Side-chain swaps in a minibinder against a bacterial cyclase family protein

The target was a bacterial cyclase family protein.

Target sequence: MKIIDLSQELYDQMPVYPGDPEVIIKEIHTLDKEGWNLRSMAFTTHIGTHVNVPYHMVKGGKKLDKFALDNFFGKAELYKEGMKFYRNKGVIFSSCNIDKKIANDLIKFPPKFIGLSEKFEFDITLEKLLLEKGIISFENLTNADILPSEFTYYGVPLNIKESDGSPVRAFAIV

Starting binder sequence: MLTVDELYMKKALLYIERQALRAELDDLIARGASEEEIAAVEDAITEVQRQEWETTKALKRAGAENVDQTVADLYRMLS

Structure prediction before any mutation:
Amino acid sequence: MKIIDLSQELYDQMPVYPGDPEVIIKEIHTLDKEGWNLRSMAFTTHIGTHVNVPYHMVKGGKKLDKFALDNFFGKAELYKEGMKFYRNKGVIFSSCNIDKKIANDLIKFPPKFIGLSEKFEFDITLEKLLLEKGIISFENLTNADILPSEFTYYGVPLNIKESDGSPVRAFAIV
Amino acid sequence: MLTVDELYMKKALLYIERQALRAELDDLIARGASEEEIAAVEDAITEVQRQEWETTKALKRAGAENVDQTVADLYRMLS
């Protein structure tokens, strides 16, 4: 069994989408002082490697806690030009952005989920269209370029009530 | 086109600039400055964040290894 970690590291002051609040991660207890290590964290639901659900951009869109857990993992394929999409499989885009043509194909034949490499960004208009169709998306996947053509994907969110998304620990079993 | 070392230097300079702008913003808020003054500094912070964002993507597209860890260590040293 081989595991590929697809997750960005989360760290103090890490890059955020321009205009978003800064990430704050501080050591507040130490072994020498309190007898245990402890950190406080302040960040948005869309930092680093994270999942987007419709509520993120769609008025009345489905919220994170309304998705059954099995929506956030399953069989997945690495995108190749011209491939067919299946509702029971995810698709990970490692070597190209999602343009209008691809987005239209995804809307016509929605996969279980989509994921996008940290090397690319969603076009905001296209991201909204995909979320309007109910397609959840994972963003900022690192190491996606070493994924094989088929694998099992996991991107399980924090159980945040009424949320628009969540950081995830994303990984593939190959 | 910037080298990996030049990109990391740019990250450091942008971090320093953002911390200075954050301190300025905190001071303006504490003094009850006008909405216009506060918005101007917020816009400047947003622009620095945009450059930080793009610089990180450039590092990753260039194939630099351990970018997140390297930036984390860099920011810790500068803090």

All structures and effects on binding were predicted from computer models, and none was measured.

1. Q49Y replaced Gln49 on binder helix 2, which lay against target Pro18 and hydrogen-bonded to the target backbone at Gly19 and Asp20. The mutant ranked far lower than the starting sequence, which remained the working design. It could not be placed reliably on the target, so its contacts were unknown. A bulky ring was probably a poor substitute for an amide that paired with the loop backbone.

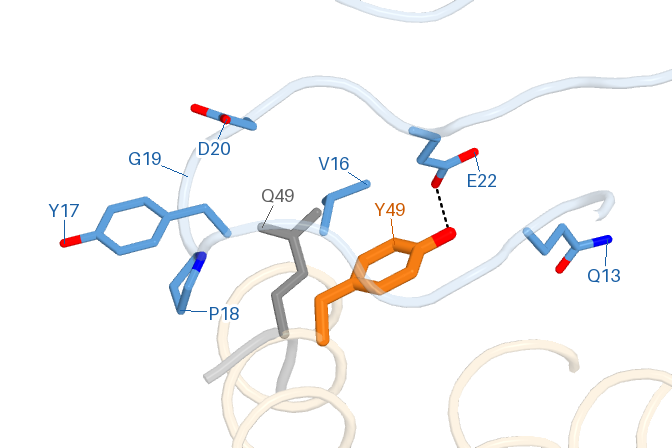
The Q49Y swap, with the old side chain in gray, the new one in orange and target residues, including Pro18, Gly19 and Asp20, in blue. Throughout, dashed lines are the polar contacts of just the one model drawn; a bond that most other predictions lack is treated as absent in the text.

2. Q19R and T56H changed binder Gln19 on helix 1, which hydrogen-bonded to target Gln13, and Thr56 on helix 2, which touched target Pro15. The pair gave a predicted gain and was carried into the working design. His56 stayed against Pro15, Arg19 had no consistent partner in this model, and binder Asp68 gained a hydrogen bond to target Tyr11. The histidine ring may have covered the proline better, but neither swap could be credited separately.

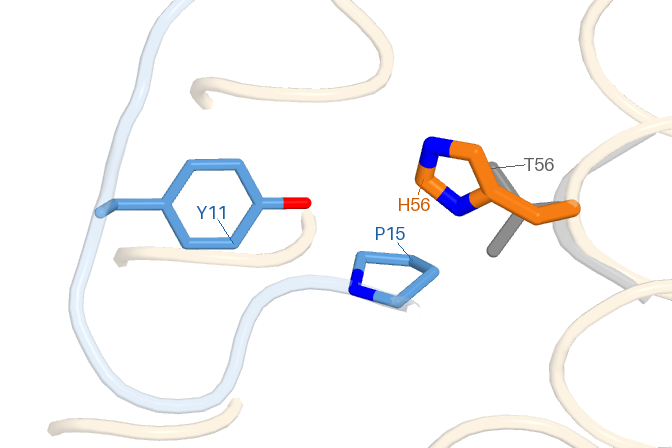
The T56H swap beside target Tyr11 and Pro15.

3. V71I and A72S altered neighbors on binder helix 3, Val71 and Ala72, both resting on target Tyr11. The ranking was essentially unchanged, and the swaps were not kept. Ile71 and Ser72 still met the tyrosine, suggesting that this patch accepted slightly larger side chains without rewarding them.

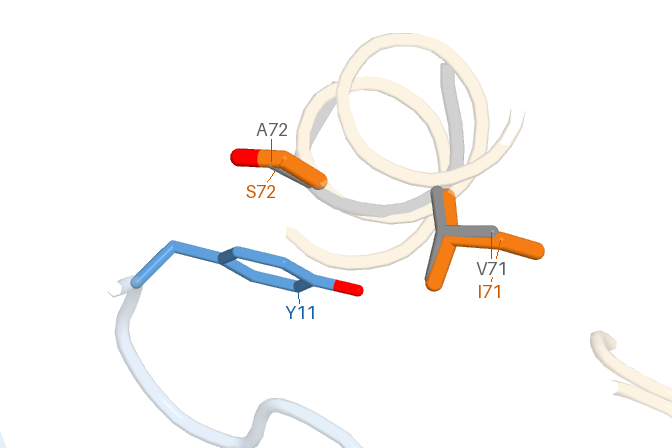
The V71I and A72S swaps with target Tyr11.

4. K11M replaced Lys11 on binder helix 1, which only grazed target Pro15. This mutant ranked higher and became the working design. Met11 was just as peripheral, but contacts shifted elsewhere. Binder Arg18 gained a hydrogen bond to the backbone of target Gln13, binder Arg19 settled against that glutamine, and binder Glu52 reached Pro15, while the bond from binder Asp68 to target Tyr11 disappeared. The benefit may have been indirect, with an uncharged side chain at the rim letting nearby residues sit closer to the target.

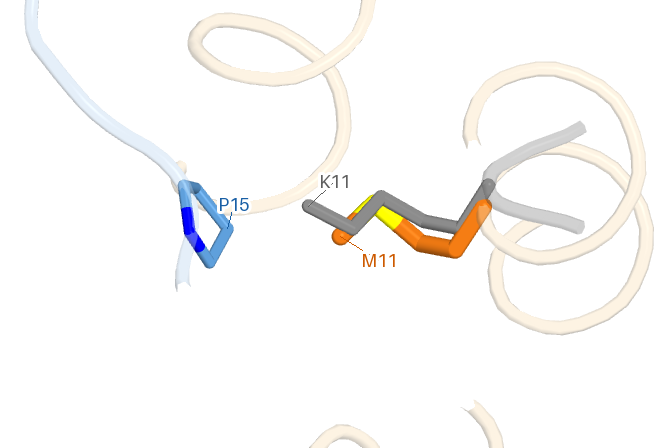
The K11M swap near target Pro15.

5. A72S, now on its own, added a hydroxyl to binder Ala72, which lay against target Tyr11. The swap was computed to be roughly neutral, and the working design kept alanine. Ser72 preserved the tyrosine contact, although binder Trp53 no longer packed against target Glu121. The hydroxyl found no hydrogen-bond partner on the target, which may explain why it added nothing.

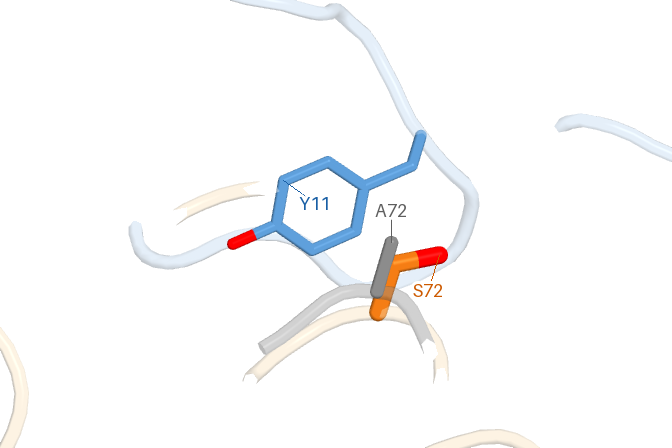
The A72S swap with target Tyr11.

6. K57Y replaced Lys57 on binder helix 2, which hydrogen-bonded to the target backbone at Glu118 and Phe120 and lay along target Glu121. The change was expected to hurt binding and was dropped. Tyr57 contacted target Lys119, Phe120 and Glu121 without the backbone bonds, and binder Tyr75 picked up a contact with target Tyr11. The added packing apparently could not replace a flexible, positively charged donor able to reach backbone carbonyls in an acidic loop.

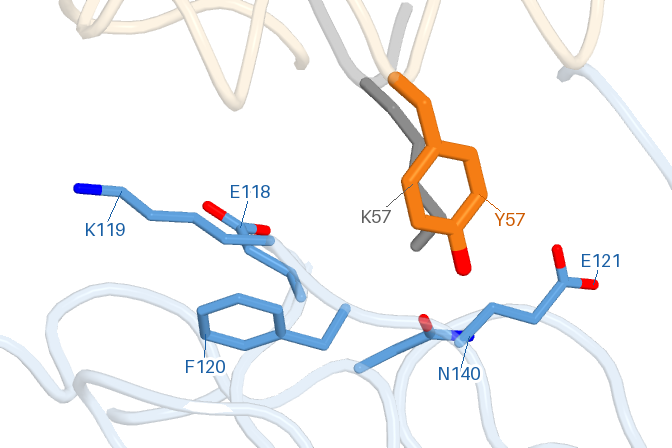
The K57Y swap with target Glu118, Lys119, Phe120 and Glu121.

7. H56Q and V71L changed binder His56, which sat against target Pro15, and binder Val71, which touched target Tyr11. The mutant ranked about level with the working design and did not replace it. Both new residues kept those partners. Binder Tyr75 also reached Tyr11, while binder Thr46 lost touch with target Gly19. Positions 56 and 71 seemed to tolerate some variety in shape, although opposing effects could have cancelled.

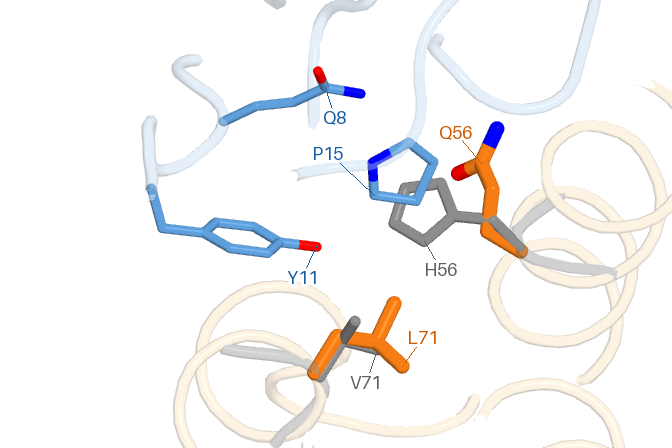
The H56Q and V71L swaps with target Gln8, Tyr11 and Pro15.

8. K60N and D68L replaced two charged binder residues. Lys60 on helix 2 formed a salt bridge with target Glu118, while Asp68 on helix 3 touched target Glu9, hydrogen-bonded to its backbone and sat near the like charge of Glu118. The result was a large predicted loss, and the pair was discarded. Asn60 touched target Glu118 and Lys119 with no salt bridge, and Leu68 lay against target Gln8 and Thr142 with no backbone bond. Binder Glu52 and His56 left target Pro15, which binder Tyr75 now touched, and binder Arg19 lost its hydrogen bond to target Gln13. Removing the polar anchors probably shifted the binder, outweighing any relief of charge repulsion, though each swap's share was unresolved.

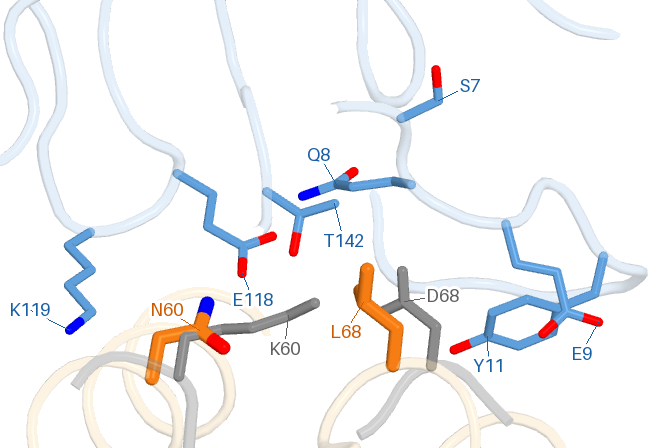
The K60N and D68L swaps with target Gln8, Glu9, Glu118, Lys119 and Thr142.

9. R18Y and R22T replaced arginines on binder helix 1 that each formed a salt bridge with target Glu22. Arg18 also hydrogen-bonded to the side chain and backbone of target Gln13. The mutant ranked worse, so the working design retained both arginines. Tyr18 made a hydrogen bond to Glu22, but Thr22 had no lasting contact. Binder Arg19 stopped packing against Gln13, and the backbone of binder Gln69 lost its bond to target Glu9. A neutral hydrogen bond was probably insufficient in place of the charge pairing and the bonds to Gln13.

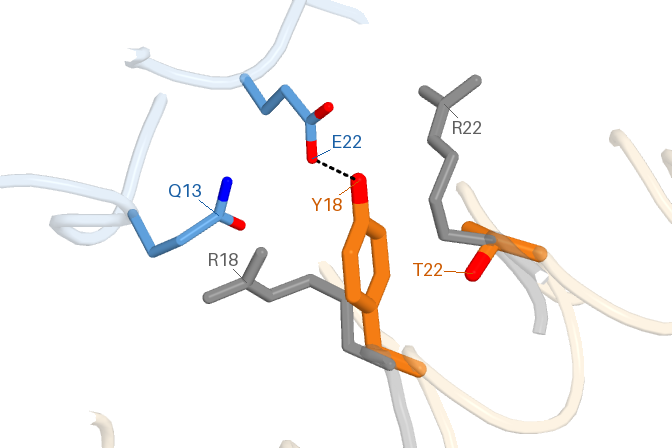
The R18Y and R22T swaps with target Gln13 and Glu22.

10. Y15F and W53M changed two aromatic binder residues. Tyr15 on helix 1 leaned on target Gln13, while Trp53 on helix 2 spanned target Pro15, Val16, Tyr17 and Pro18 and both touched and hydrogen-bonded to target Glu121. The pair was computed to be unfavorable and was set aside. Phe15 still met Gln13, although binder Arg19 lost its hold there, and Met53 reached only Pro15 and Val16. Loss of the broad indole ring and its NH donor was the likelier cause, but a contribution from Y15F could not be excluded.

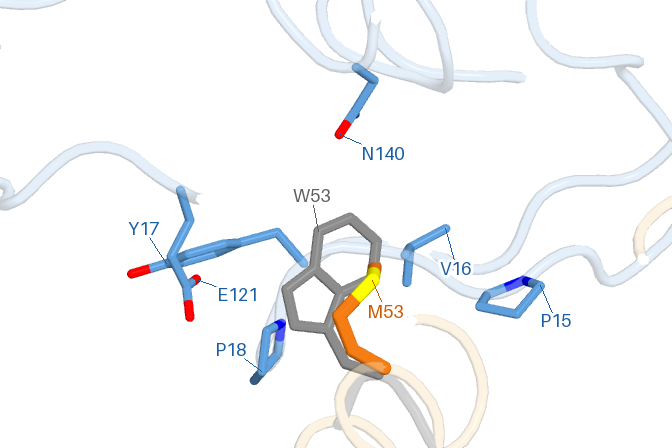
The W53M swap with target Pro15 through Pro18 and Glu121.

11. R22N and K60R altered binder Arg22 and Lys60, which formed salt bridges with target Glu22 and Glu118, respectively. No clear gain or loss was predicted, and the working design stood. Asn22 hydrogen-bonded to Glu22, while Arg60 kept the bridge to Glu118 and also touched target Gln8. Binder Asp68 was no longer close to Glu118. Retaining a positive charge at 60 and a polar partner at 22 may have sufficed, or one swap may have offset the other.

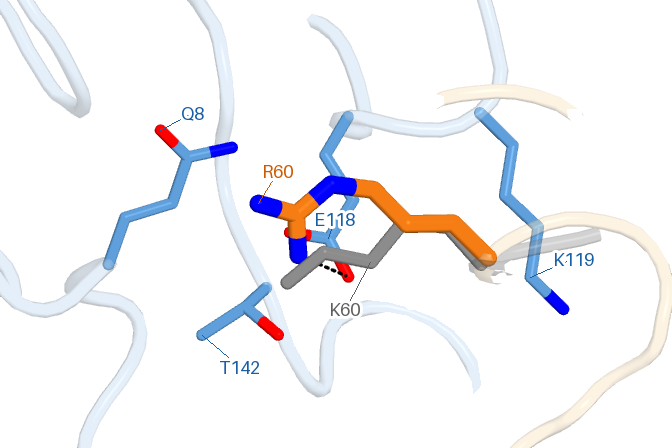
The K60R swap with target Gln8, Glu118, Lys119 and Thr142.

12. T70V exchanged a hydroxyl for a methyl at Thr70 on binder helix 3, which had no regular contact with the target. The mutant ranked about the same and was not adopted. Val70 also stayed clear of the target, so this similarly sized residue presumably had little opportunity to affect the interface.

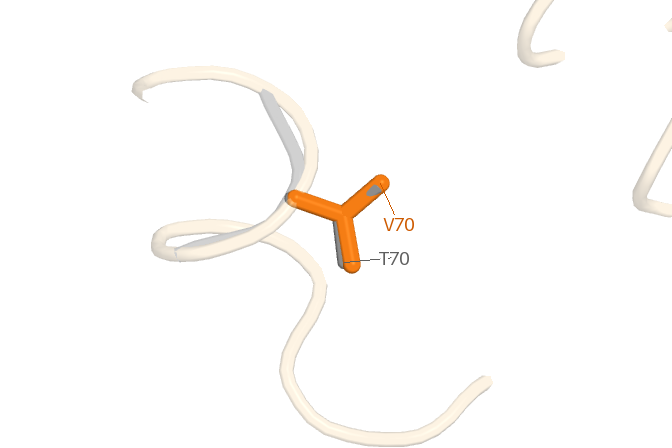
The T70V swap, with no target residue near enough to be drawn.

13. Q49L replaced binder Gln49, which touched target Pro18 and hydrogen-bonded to the backbone of target Gly19 and Asp20. A predicted loss followed, and glutamine was retained. Leu49 touched target Val16 instead, while binder Thr46 lost contact with Gly19 and binder Glu52 with target Pro15. Since leucine and tyrosine both ranked below glutamine, the position appeared to depend on the amide's hydrogen bonds as well as on a suitable size.

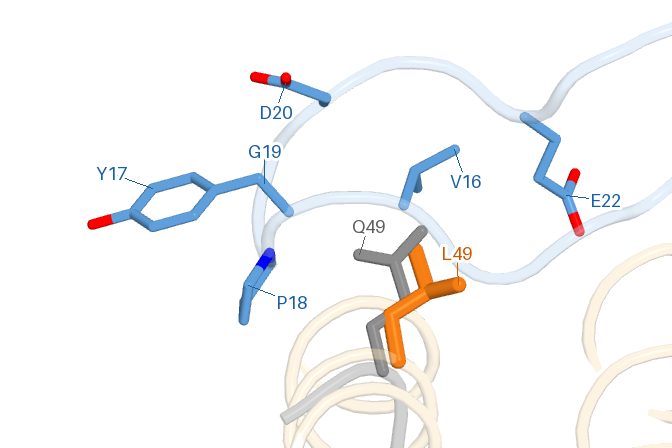
The Q49L swap with target Val16, Pro18, Gly19 and Asp20.

14. Y15G and R18Q changed binder Tyr15, which rested on target Gln13, and binder Arg18, which bonded to Gln13 and paired with target Glu22. Together they were expected to hurt binding, and neither was kept. Gly15 and Gln18 made no persistent target contacts. Binder Arg19 also lost its hydrogen bond to Gln13, and binder Thr46 its contact with target Gly19. Reduced reach and the missing charge were plausible causes, and glycine may also have loosened the helix.

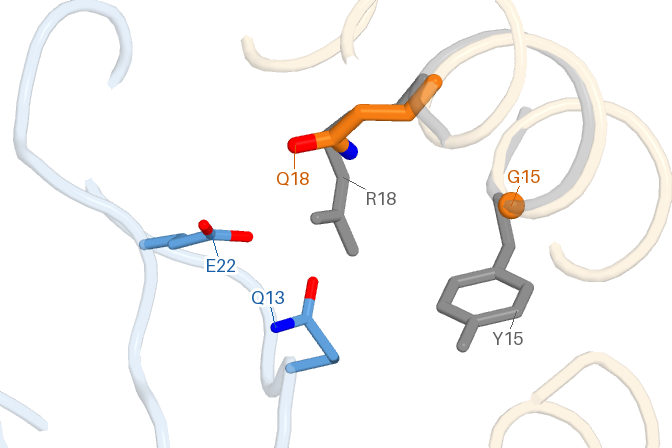
The Y15G and R18Q swaps with target Gln13 and Glu22.

15. W53Y and D68Q replaced binder Trp53, which linked the target's Pro15 to Pro18 stretch with Glu121, and binder Asp68, which touched target Glu9 and bonded to its backbone. The mutant ranked far worse than the working design and was discarded. Tyr53 kept target Val16, Tyr17 and Pro18 but lost Pro15 and Glu121. Gln68 preserved the backbone bond but packed against target Gln8. Binder Gln69 lost its backbone bond to Glu9, and binder Tyr75 gained contact with Pro15. Like methionine, tyrosine seemed unable to bridge both target loops, although the change at 68 may also have mattered.

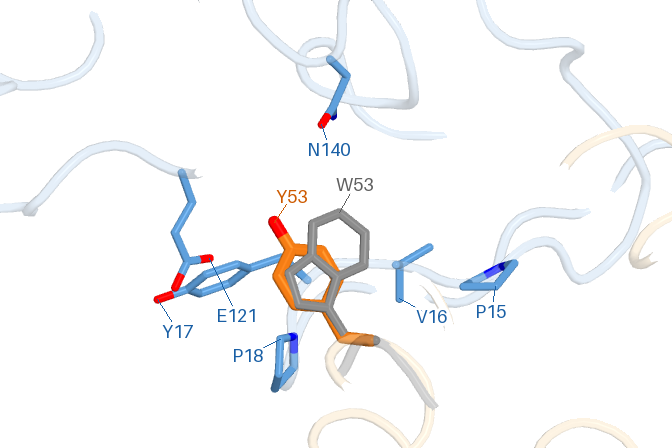
The W53Y swap with target Pro15, Val16, Tyr17, Pro18 and Glu121.

16. Q69N shortened Gln69 on binder helix 3, whose backbone hydrogen-bonded to target Glu9. The ranking hardly moved, and the working design was unchanged. Asn69 only brushed Glu9, and binder Glu54 came near the like charge of target Glu121. These contacts did not readily explain the neutral outcome, unless the backbone bond had contributed little.

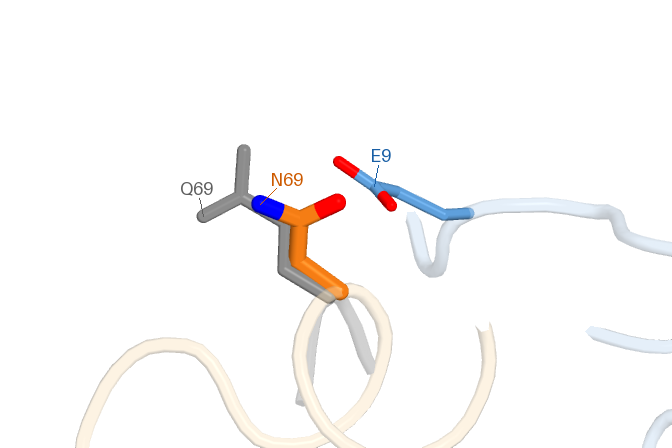
The Q69N swap near target Glu9.

The best design overall was mutant 4, carrying K11M, Q19R and T56H. It ranked far higher than the start, and its interface was predicted with confidence.

Final binder sequence: MLTVDELYMKMALLYIERRALRAELDDLIARGASEEEIAAVEDAITEVQRQEWETHKALKRAGAENVDQTVADLYRMLS

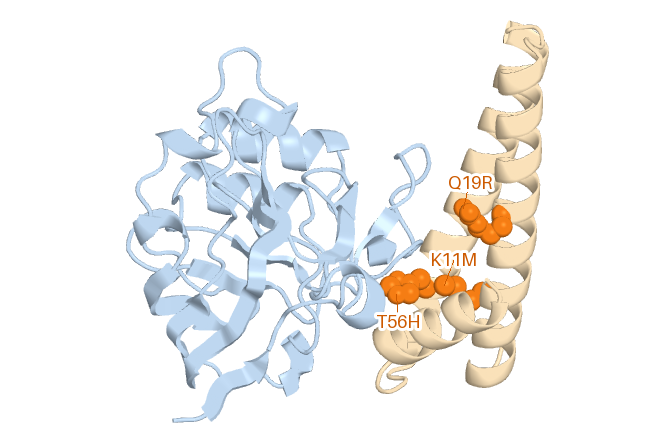
The final complex, with the target in pale blue, the binder in pale orange and side chains that differ from the start as orange spheres.

Overall, the predictions favored a binder that combined broad packing with polar bonds to the target's loops. On binder helix 2, this meant tryptophan at 53 to span target Pro15 through Pro18 and reach Glu121, glutamine at 49 and lysine at 57 to bond to the target backbone, and a positive residue at 60 facing target Glu118. On helix 1, they favored arginine at 18 for target Gln13 and Glu22, supported by an aromatic ring at 15 and a hydrogen-bond donor able to reach from 22. On helix 3, they favored keeping aspartate at 68 beside target Glu9. Of these preferences, only those at 49 and 57 rested on single swaps.

The predictions also favored methionine over lysine at binder position 11, and Arg19 together with His56, while conservative swaps at 69 through 72 made little difference. The changes to avoid were those that traded backbone hydrogen bonds or charge pairs for packing alone, removed both arginines facing target Glu22, or shrank the tryptophan that bridged the target's loops.